# A Nanobody Against a Charged Helix and Strand Surface of a Bacterial Kinase

Lysine, arginine and glutamate pose a double problem for a binder: their charged tips need water or polar partners, while their hydrocarbon stems can pack against nonpolar groups. Such residues dominated this site on a bacterial serine/threonine protein kinase, where a helical face and neighboring strands also presented isoleucine and tyrosine.

Target sequence: MKRIKEACICQTLHFMLKEDVGHDYAVRVVRDEIKKYKESLENSKTKYKILEETEQADGSVIIKIKKQYNTAPVGSYLD

Starting nanobody: QVQLVESGGGLVQAGGSLRLSCAASRRTVTLSIMAWFRQAPGKEREFVAKISLIKGSPTYGDSVKGRFTISRDNAEYLVYLQMDSLKPEDTAVYYCAASLTMPSDFSESYVDYWGQGTQVTVSS

All structures and binding effects described here were predicted by computation, not measured in a laboratory. Numbering runs sequentially along each chain, without an antibody numbering scheme.

The nanobody's CDR1 loop lay across helix and strand, CDR2 faced the helix, and CDR3 followed the strand around target Y48 to I50. Each step mutated the running best and was compared with it.

## Step 1: K55R+M102P

In CDR2, K55 hydrogen-bonded to target N43. In CDR3, M102 lay against target E42 and made a backbone hydrogen bond to target Y48. The pair was favored by the calculation and became the running best.

R55 kept the N43 bond and added a salt bridge to E42, as arginine's broad guanidinium group allows. P102 kept the backbone bond while packing against target K38, E42 and Y48, and binder L100 gained contact with target E52. Proline may also have stiffened the loop, but either mutation could have supplied the gain.

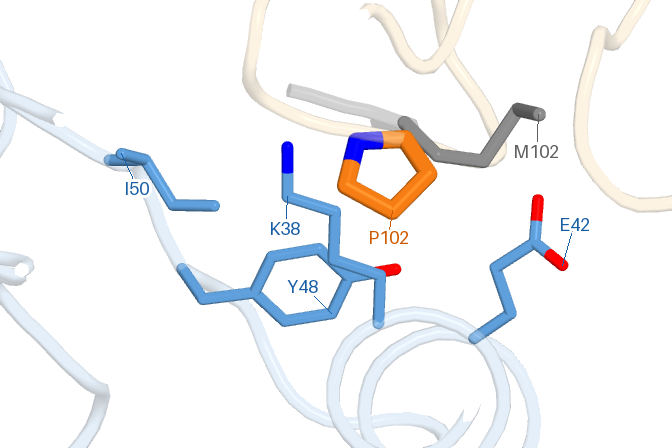
M102P with target K38, E42, Y48 and I50; in close-ups the old side chain is gray, the new one orange and the target's residues blue. Only one of the repeated predictions is pictured each time, with dashes for its possible hydrogen bonds; some don't hold up in repeat predictions, and the text doesn't count them.

## Step 2: R27Q+T30V

Both mutations lay in CDR1. R27 only grazed target R31, while T30 touched target I34, hydrogen-bonded to target E53, and bonded through its backbone to target K38 and E53. The calculation favored the pair, which was carried forward.

Q27 made a backbone hydrogen bond to R31. V30 kept its own backbone bonds and nestled among target R31, I34, K35 and K38. Removing a positive charge near R31 and placing a methyl among hydrocarbon stems plausibly outweighed the losses: the threonine's side-chain bond, binder S32's bond to K38, and L100's contact with target E52.

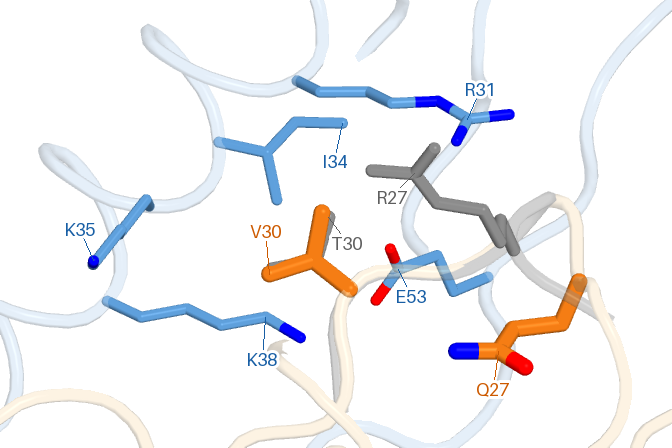
T30V and R27Q with target R31, I34, K35, K38 and E53.

## Step 3: V29R+S32T

In CDR1, V29 rested on target E53, and S32 brushed target K38. This combination was strongly disfavored, and no reliable binding pose emerged. Arginine might seem a natural partner for E53, but its length, or threonine's added methyl, may have disturbed the loop.

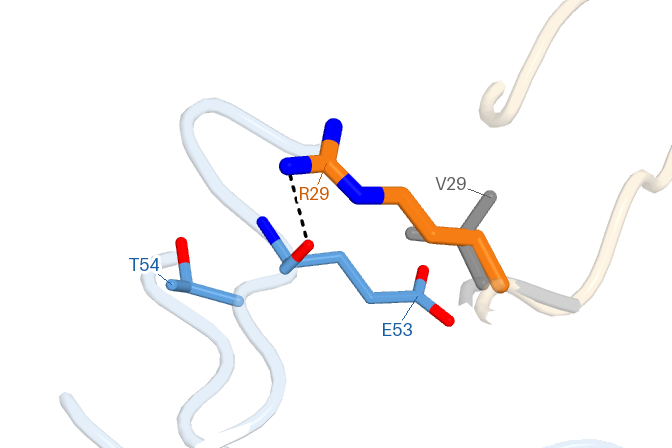
V29R with target E53 and T54.

## Step 4: T28K+I54K

T28 of CDR1 contacted target E55, and I54 of CDR2 lay on target K35, E39 and E42. The calculation strongly disfavored the two lysines and could not place the nanobody with confidence. Although glutamates were near both positions, so were positively charged target residues, which may have offset any attraction.

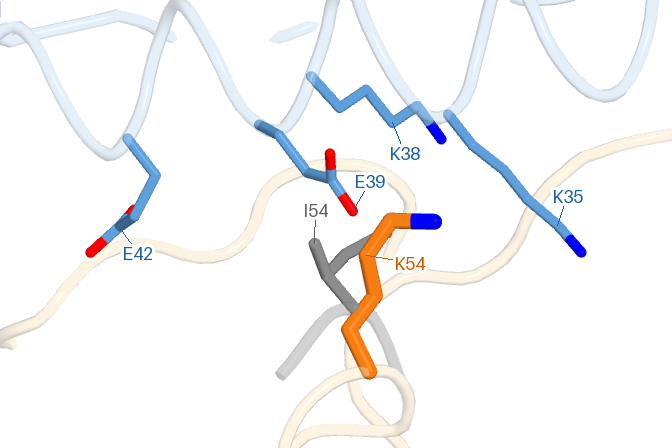
I54K with target K35, K38, E39 and E42.

## Step 5: Y110F

Y110 of CDR3 leaned against target K49. Removing its hydroxyl alone was strongly disfavored.

F110 made no persistent target contact, and binder P102 lost both its packing on target K38 and its backbone bond to target Y48. The hydroxyl may have helped position the ring and the surrounding loop, although the contacts showed no hydrogen bond from it to the target.

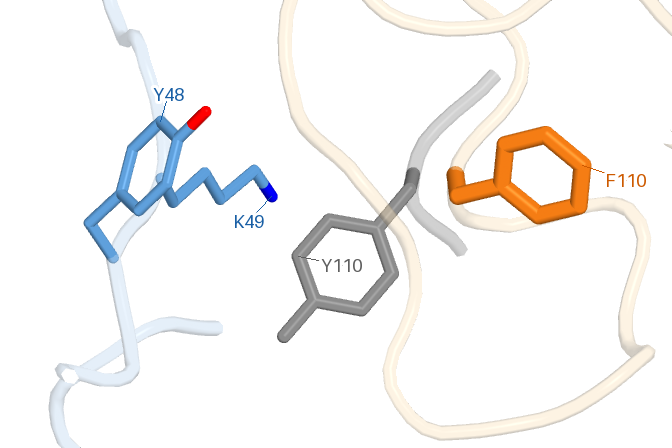
Y110F with target Y48 and K49.

## Step 6: P102F+Y110E

P102 sat against target K38, E42 and Y48, and Y110 against target K49. Their joint replacement was heavily disfavored by the calculation.

F102 retained the backbone bond to Y48 but packed only on E42. E110 formed no lasting contact, despite carrying the charge opposite to K49. Binder R72 also came near the like-charged target K35. Lost packing and this repulsion could each have contributed.

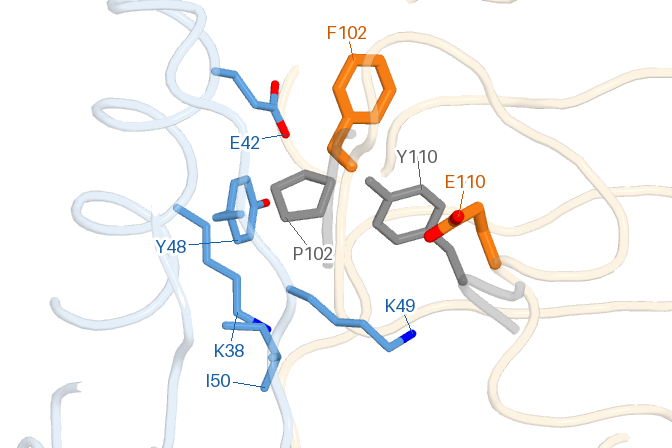
P102F and Y110E with target K38, E42, Y48, K49 and I50.

## Step 7: P102L

Here only P102, set among target K38, E42 and Y48, was changed. Leucine was strongly disfavored.

The pose shifted: binder S32 regained its bond to K38, and T28 left target E55. Like methionine and phenylalanine, L102 packed only on E42 while keeping the backbone bond to Y48. This suggested that proline's compact ring and restricted backbone mattered more than hydrophobicity alone.

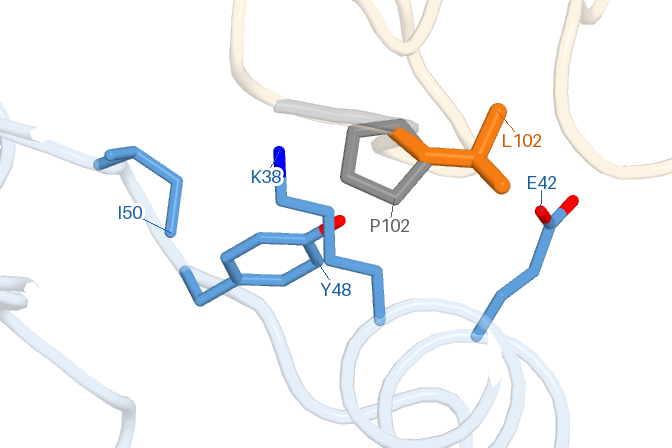
P102L with target K38, E42, Y48 and I50.

## Step 8: I54P+L100V

I54 covered target K35, E39 and E42. L100 of CDR3 packed against target I50 and E53, with its backbone bonded to target K38. The calculation strongly disfavored the pair and yielded no dependable pose. Proline could have distorted CDR2, or the shorter valine could have fallen short of the strands.

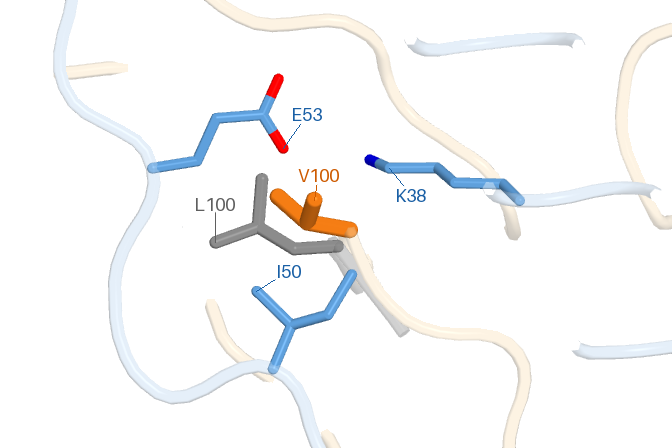
L100V, laid onto the earlier design's pose, with target K38, I50 and E53.

## Step 9: T28V+I54V

T28 touched target E55, while I54 met the target helix at K35, E39 and E42. Though chemically modest, the double substitution was strongly disfavored, leaving the pose uncertain. It removed a hydroxyl at 28 and a carbon at 54, and either loss might have been responsible.

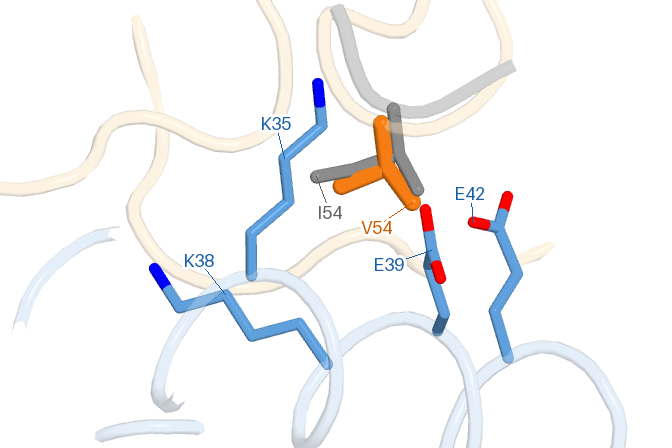
I54V with target K35, K38, E39 and E42.

## Step 10: R55L+Y110A

R55 bridged target E42 and N43, and Y110 lay on target K49. The calculation came out strongly against this variant.

L55, unable to form a salt bridge or side-chain hydrogen bond, only skimmed target E39, E42 and N43. A110 had no stable contact. Binder I54 lost target K35, and P102 lost target K38 and its backbone bond to Y48, suggesting that both loops had loosened.

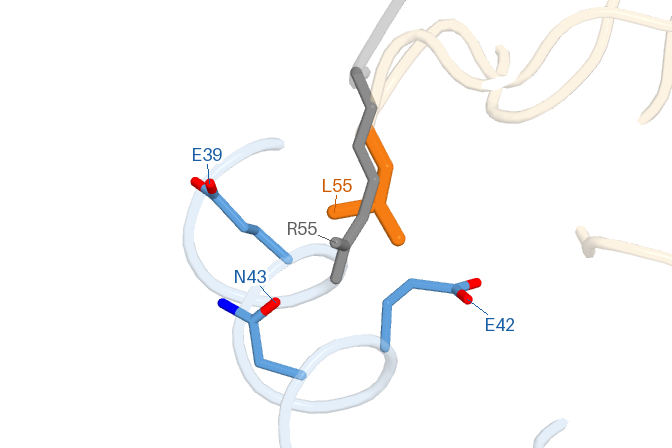
R55L with target E39, E42 and N43.

## Step 11: S32T+S109D

S32 lay at the fringe of target K38, and S109 of CDR3 made a backbone hydrogen bond to target K49. Together the mutations were strongly disfavored.

T32 now packed on K38, but D109 scarcely reached K49, and binder P102 lost its K38 contact and its bond to target Y48. Threonine may have competed with proline for K38, or aspartate may have reshaped CDR3.

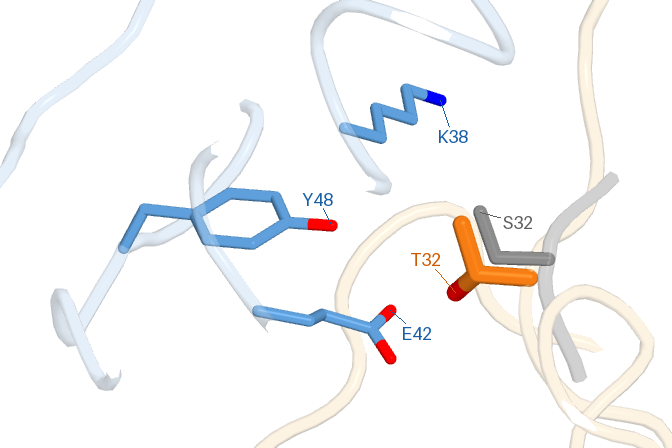
S32T with target K38, E42 and Y48.

## Step 12: R55Q+S109G

R55 paired with target E42 and N43, while the S109 backbone held target K49. This variant was disfavored by a wide margin.

Neutral Q55 kept the N43 bond without the salt bridge, and G109 hardly met K49. Binder Y110 also lost K49, and P102 lost target K38 and its bond to Y48. The missing charge and glycine's flexibility were both plausible causes.

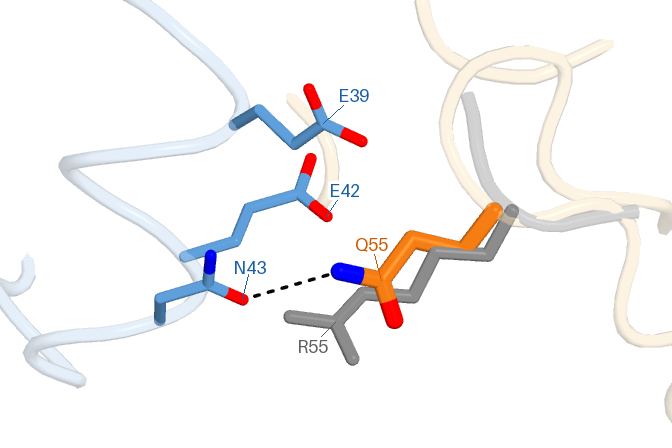
R55Q with target E39, E42 and N43.

## Step 13: V29S+I54G

V29 contacted target E53, and I54 contacted target K35, E39 and E42. The calculation strongly disfavored shrinking both, and found no trustworthy pose. The loss of nonpolar surface from two loops was a likely explanation.

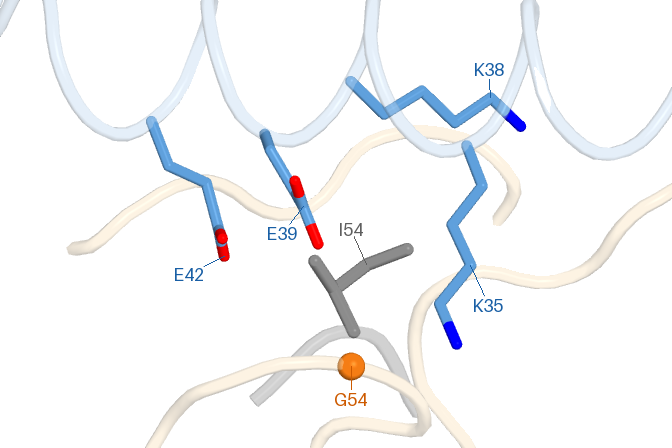
I54G, laid onto the earlier design's pose, with target K35, K38, E39 and E42.

## Step 14: V30S+L53W

V30 sat among target R31, I34, K35 and K38, whereas L53 of CDR2 only edged target K35. The pair was heavily disfavored, with no well-defined complex. Serine would fill less of valine's niche, and tryptophan might have crowded the helix.

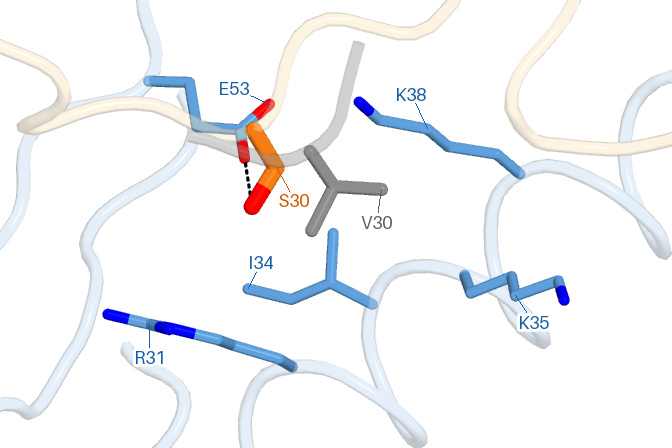
V30S with target R31, I34, K35, K38 and E53.

## Step 15: S32T+L100F

S32 made glancing contact with target K38, to which the L100 backbone bonded; the L100 side chain lay on target I50 and E53. Enlarging both was strongly disfavored, and the pose was unresolved. Crowding near K38 was possible, but S32T was never tested alone.

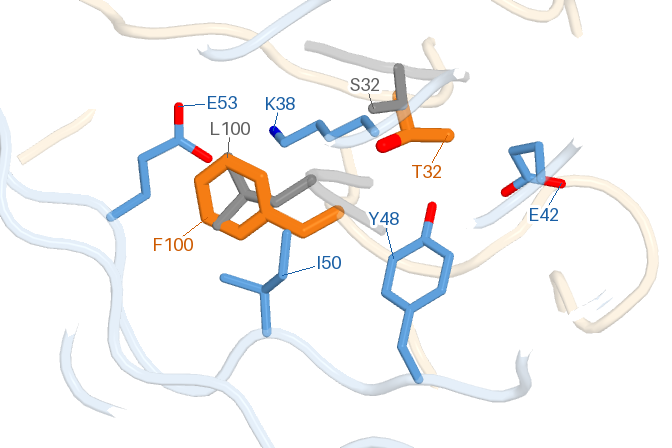
L100F and S32T with target K38, E42, Y48, I50 and E53.

## Step 16: I54L

I54, lying on target K35, E39 and E42, was exchanged for its isomer. Leucine was favored by the calculation, and this design became the running best.

L54 packed against target K38 and E39, giving up K35 and E42. Moving the branch one carbon outward preserved size and hydrophobicity while perhaps fitting the helix better. Shape, rather than broader contact, seemed to account for the gain.

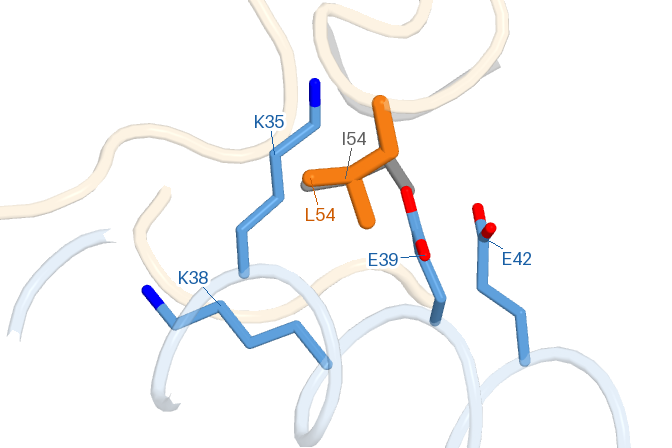
I54L with target K35, K38, E39 and E42.

## Step 17: V30W+Y110W

V30 occupied its niche beside target I34, and Y110 rested on target K49. The calculation strongly disfavored the two tryptophans and gave no credible pose. An indole was probably too large at 30, while the one at 110 lacked tyrosine's hydroxyl.

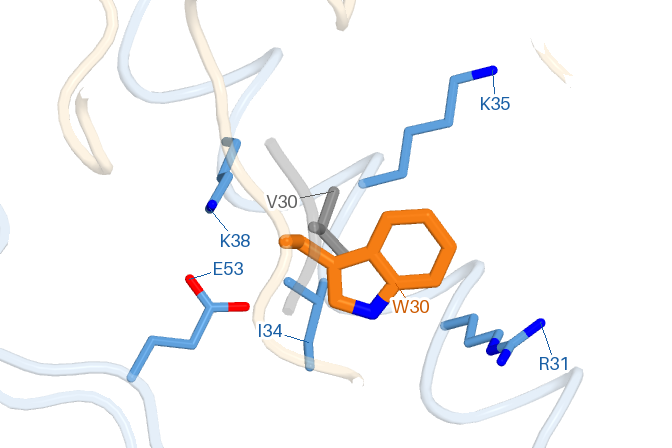
V30W with target R31, I34, K35, K38 and E53.

## Step 18: T28I+T101I

T28 touched target E55 and now bonded through its backbone to target R31. T101 of CDR3 lay along target Y48 and K49 and hydrogen-bonded to the backbone of target I50. The pair was strongly disfavored, and no pose could be assigned confidently. Isoleucine has no hydroxyl to satisfy the I50 backbone, though the change at 28 may also have mattered.

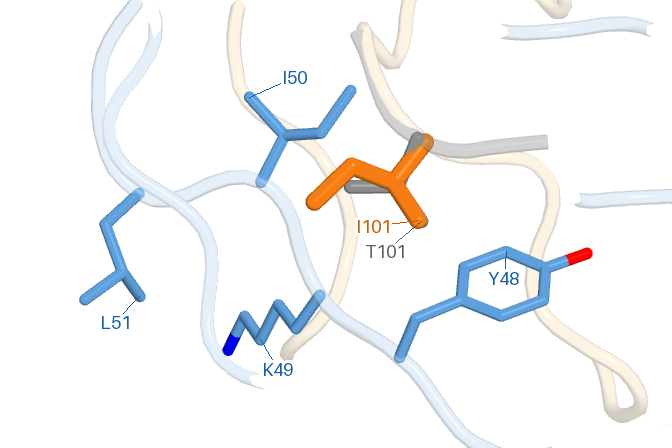
T101I, laid onto the earlier design's pose, with target Y48, K49, I50 and L51.

## Step 19: V29S+Y110P

V29 lay on target E53, and Y110 on target K49. The calculation heavily disfavored this combination, which had no reliable pose. Serine offered less packing surface, and proline both removed the aromatic ring and could have bent CDR3.

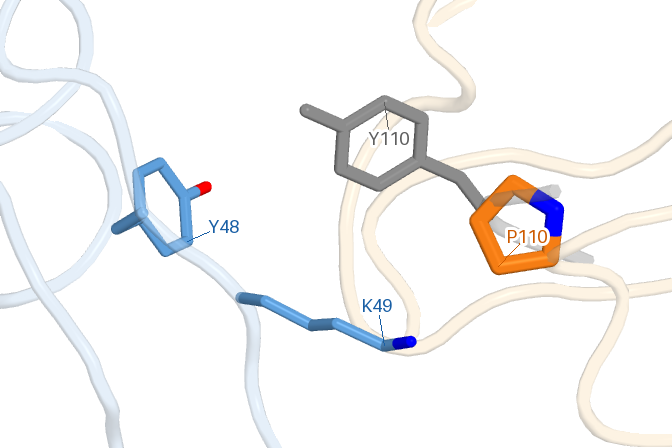
V29S+Y110P shown at Y110P, with target Y48 and K49.

## The resulting design

The overall best came from step 16 and carried R27Q+T30V+I54L+K55R+M102P. The calculation favored it greatly over the starting nanobody, although its predicted interface was only moderately confident.

Final nanobody: QVQLVESGGGLVQAGGSLRLSCAASRQTVVLSIMAWFRQAPGKEREFVAKISLLRGSPTYGDSVKGRFTISRDNAEYLVYLQMDSLKPEDTAVYYCAASLTPPSDFSESYVDYWGQGTQVTVSS

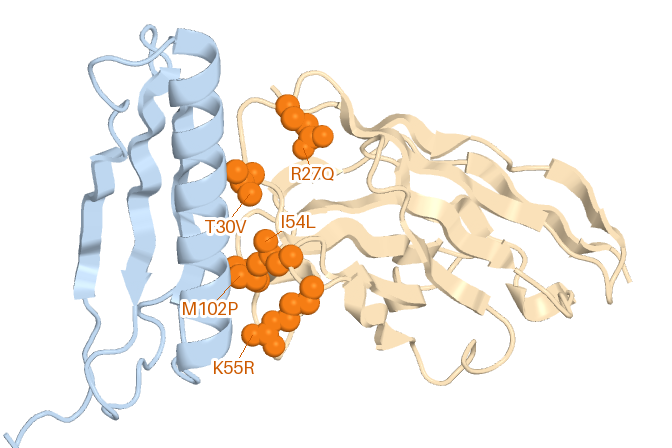
The whole final complex, with the target pale blue, the binder pale orange and side chains that differ from the start as orange spheres.

## What this target wants from a binder

On the helix, the predictions favored closely fitted aliphatic side chains: valine at binder position 30 beside target I34, leucine at 54 on target K38 and E39, and proline at 102 against target K38, E42 and Y48. Arginine at 55 supplied charge where it could reach both target E42 and N43. Target K38 was central, meeting these nonpolar groups and the backbones of binder V30 and L100.

Along the strands, the favored design retained T28 at target E55, V29 at E53, L100 on I50, the T101 hydroxyl at the I50 backbone, and S109 and Y110 at K49. Single mutations gave the clearest evidence, supporting leucine over isoleucine at 54, proline over leucine at 102, and tyrosine over phenylalanine at 110. The other preferences rested on paired changes.

The predictions argued against adding a charge merely because an opposite one lay nearby, against large aromatics in place of fitted aliphatic residues, and against trimming the side chains that packed. They also favored preserving the CDR3 backbone bond to target Y48, whose loss repeatedly accompanied disfavored designs.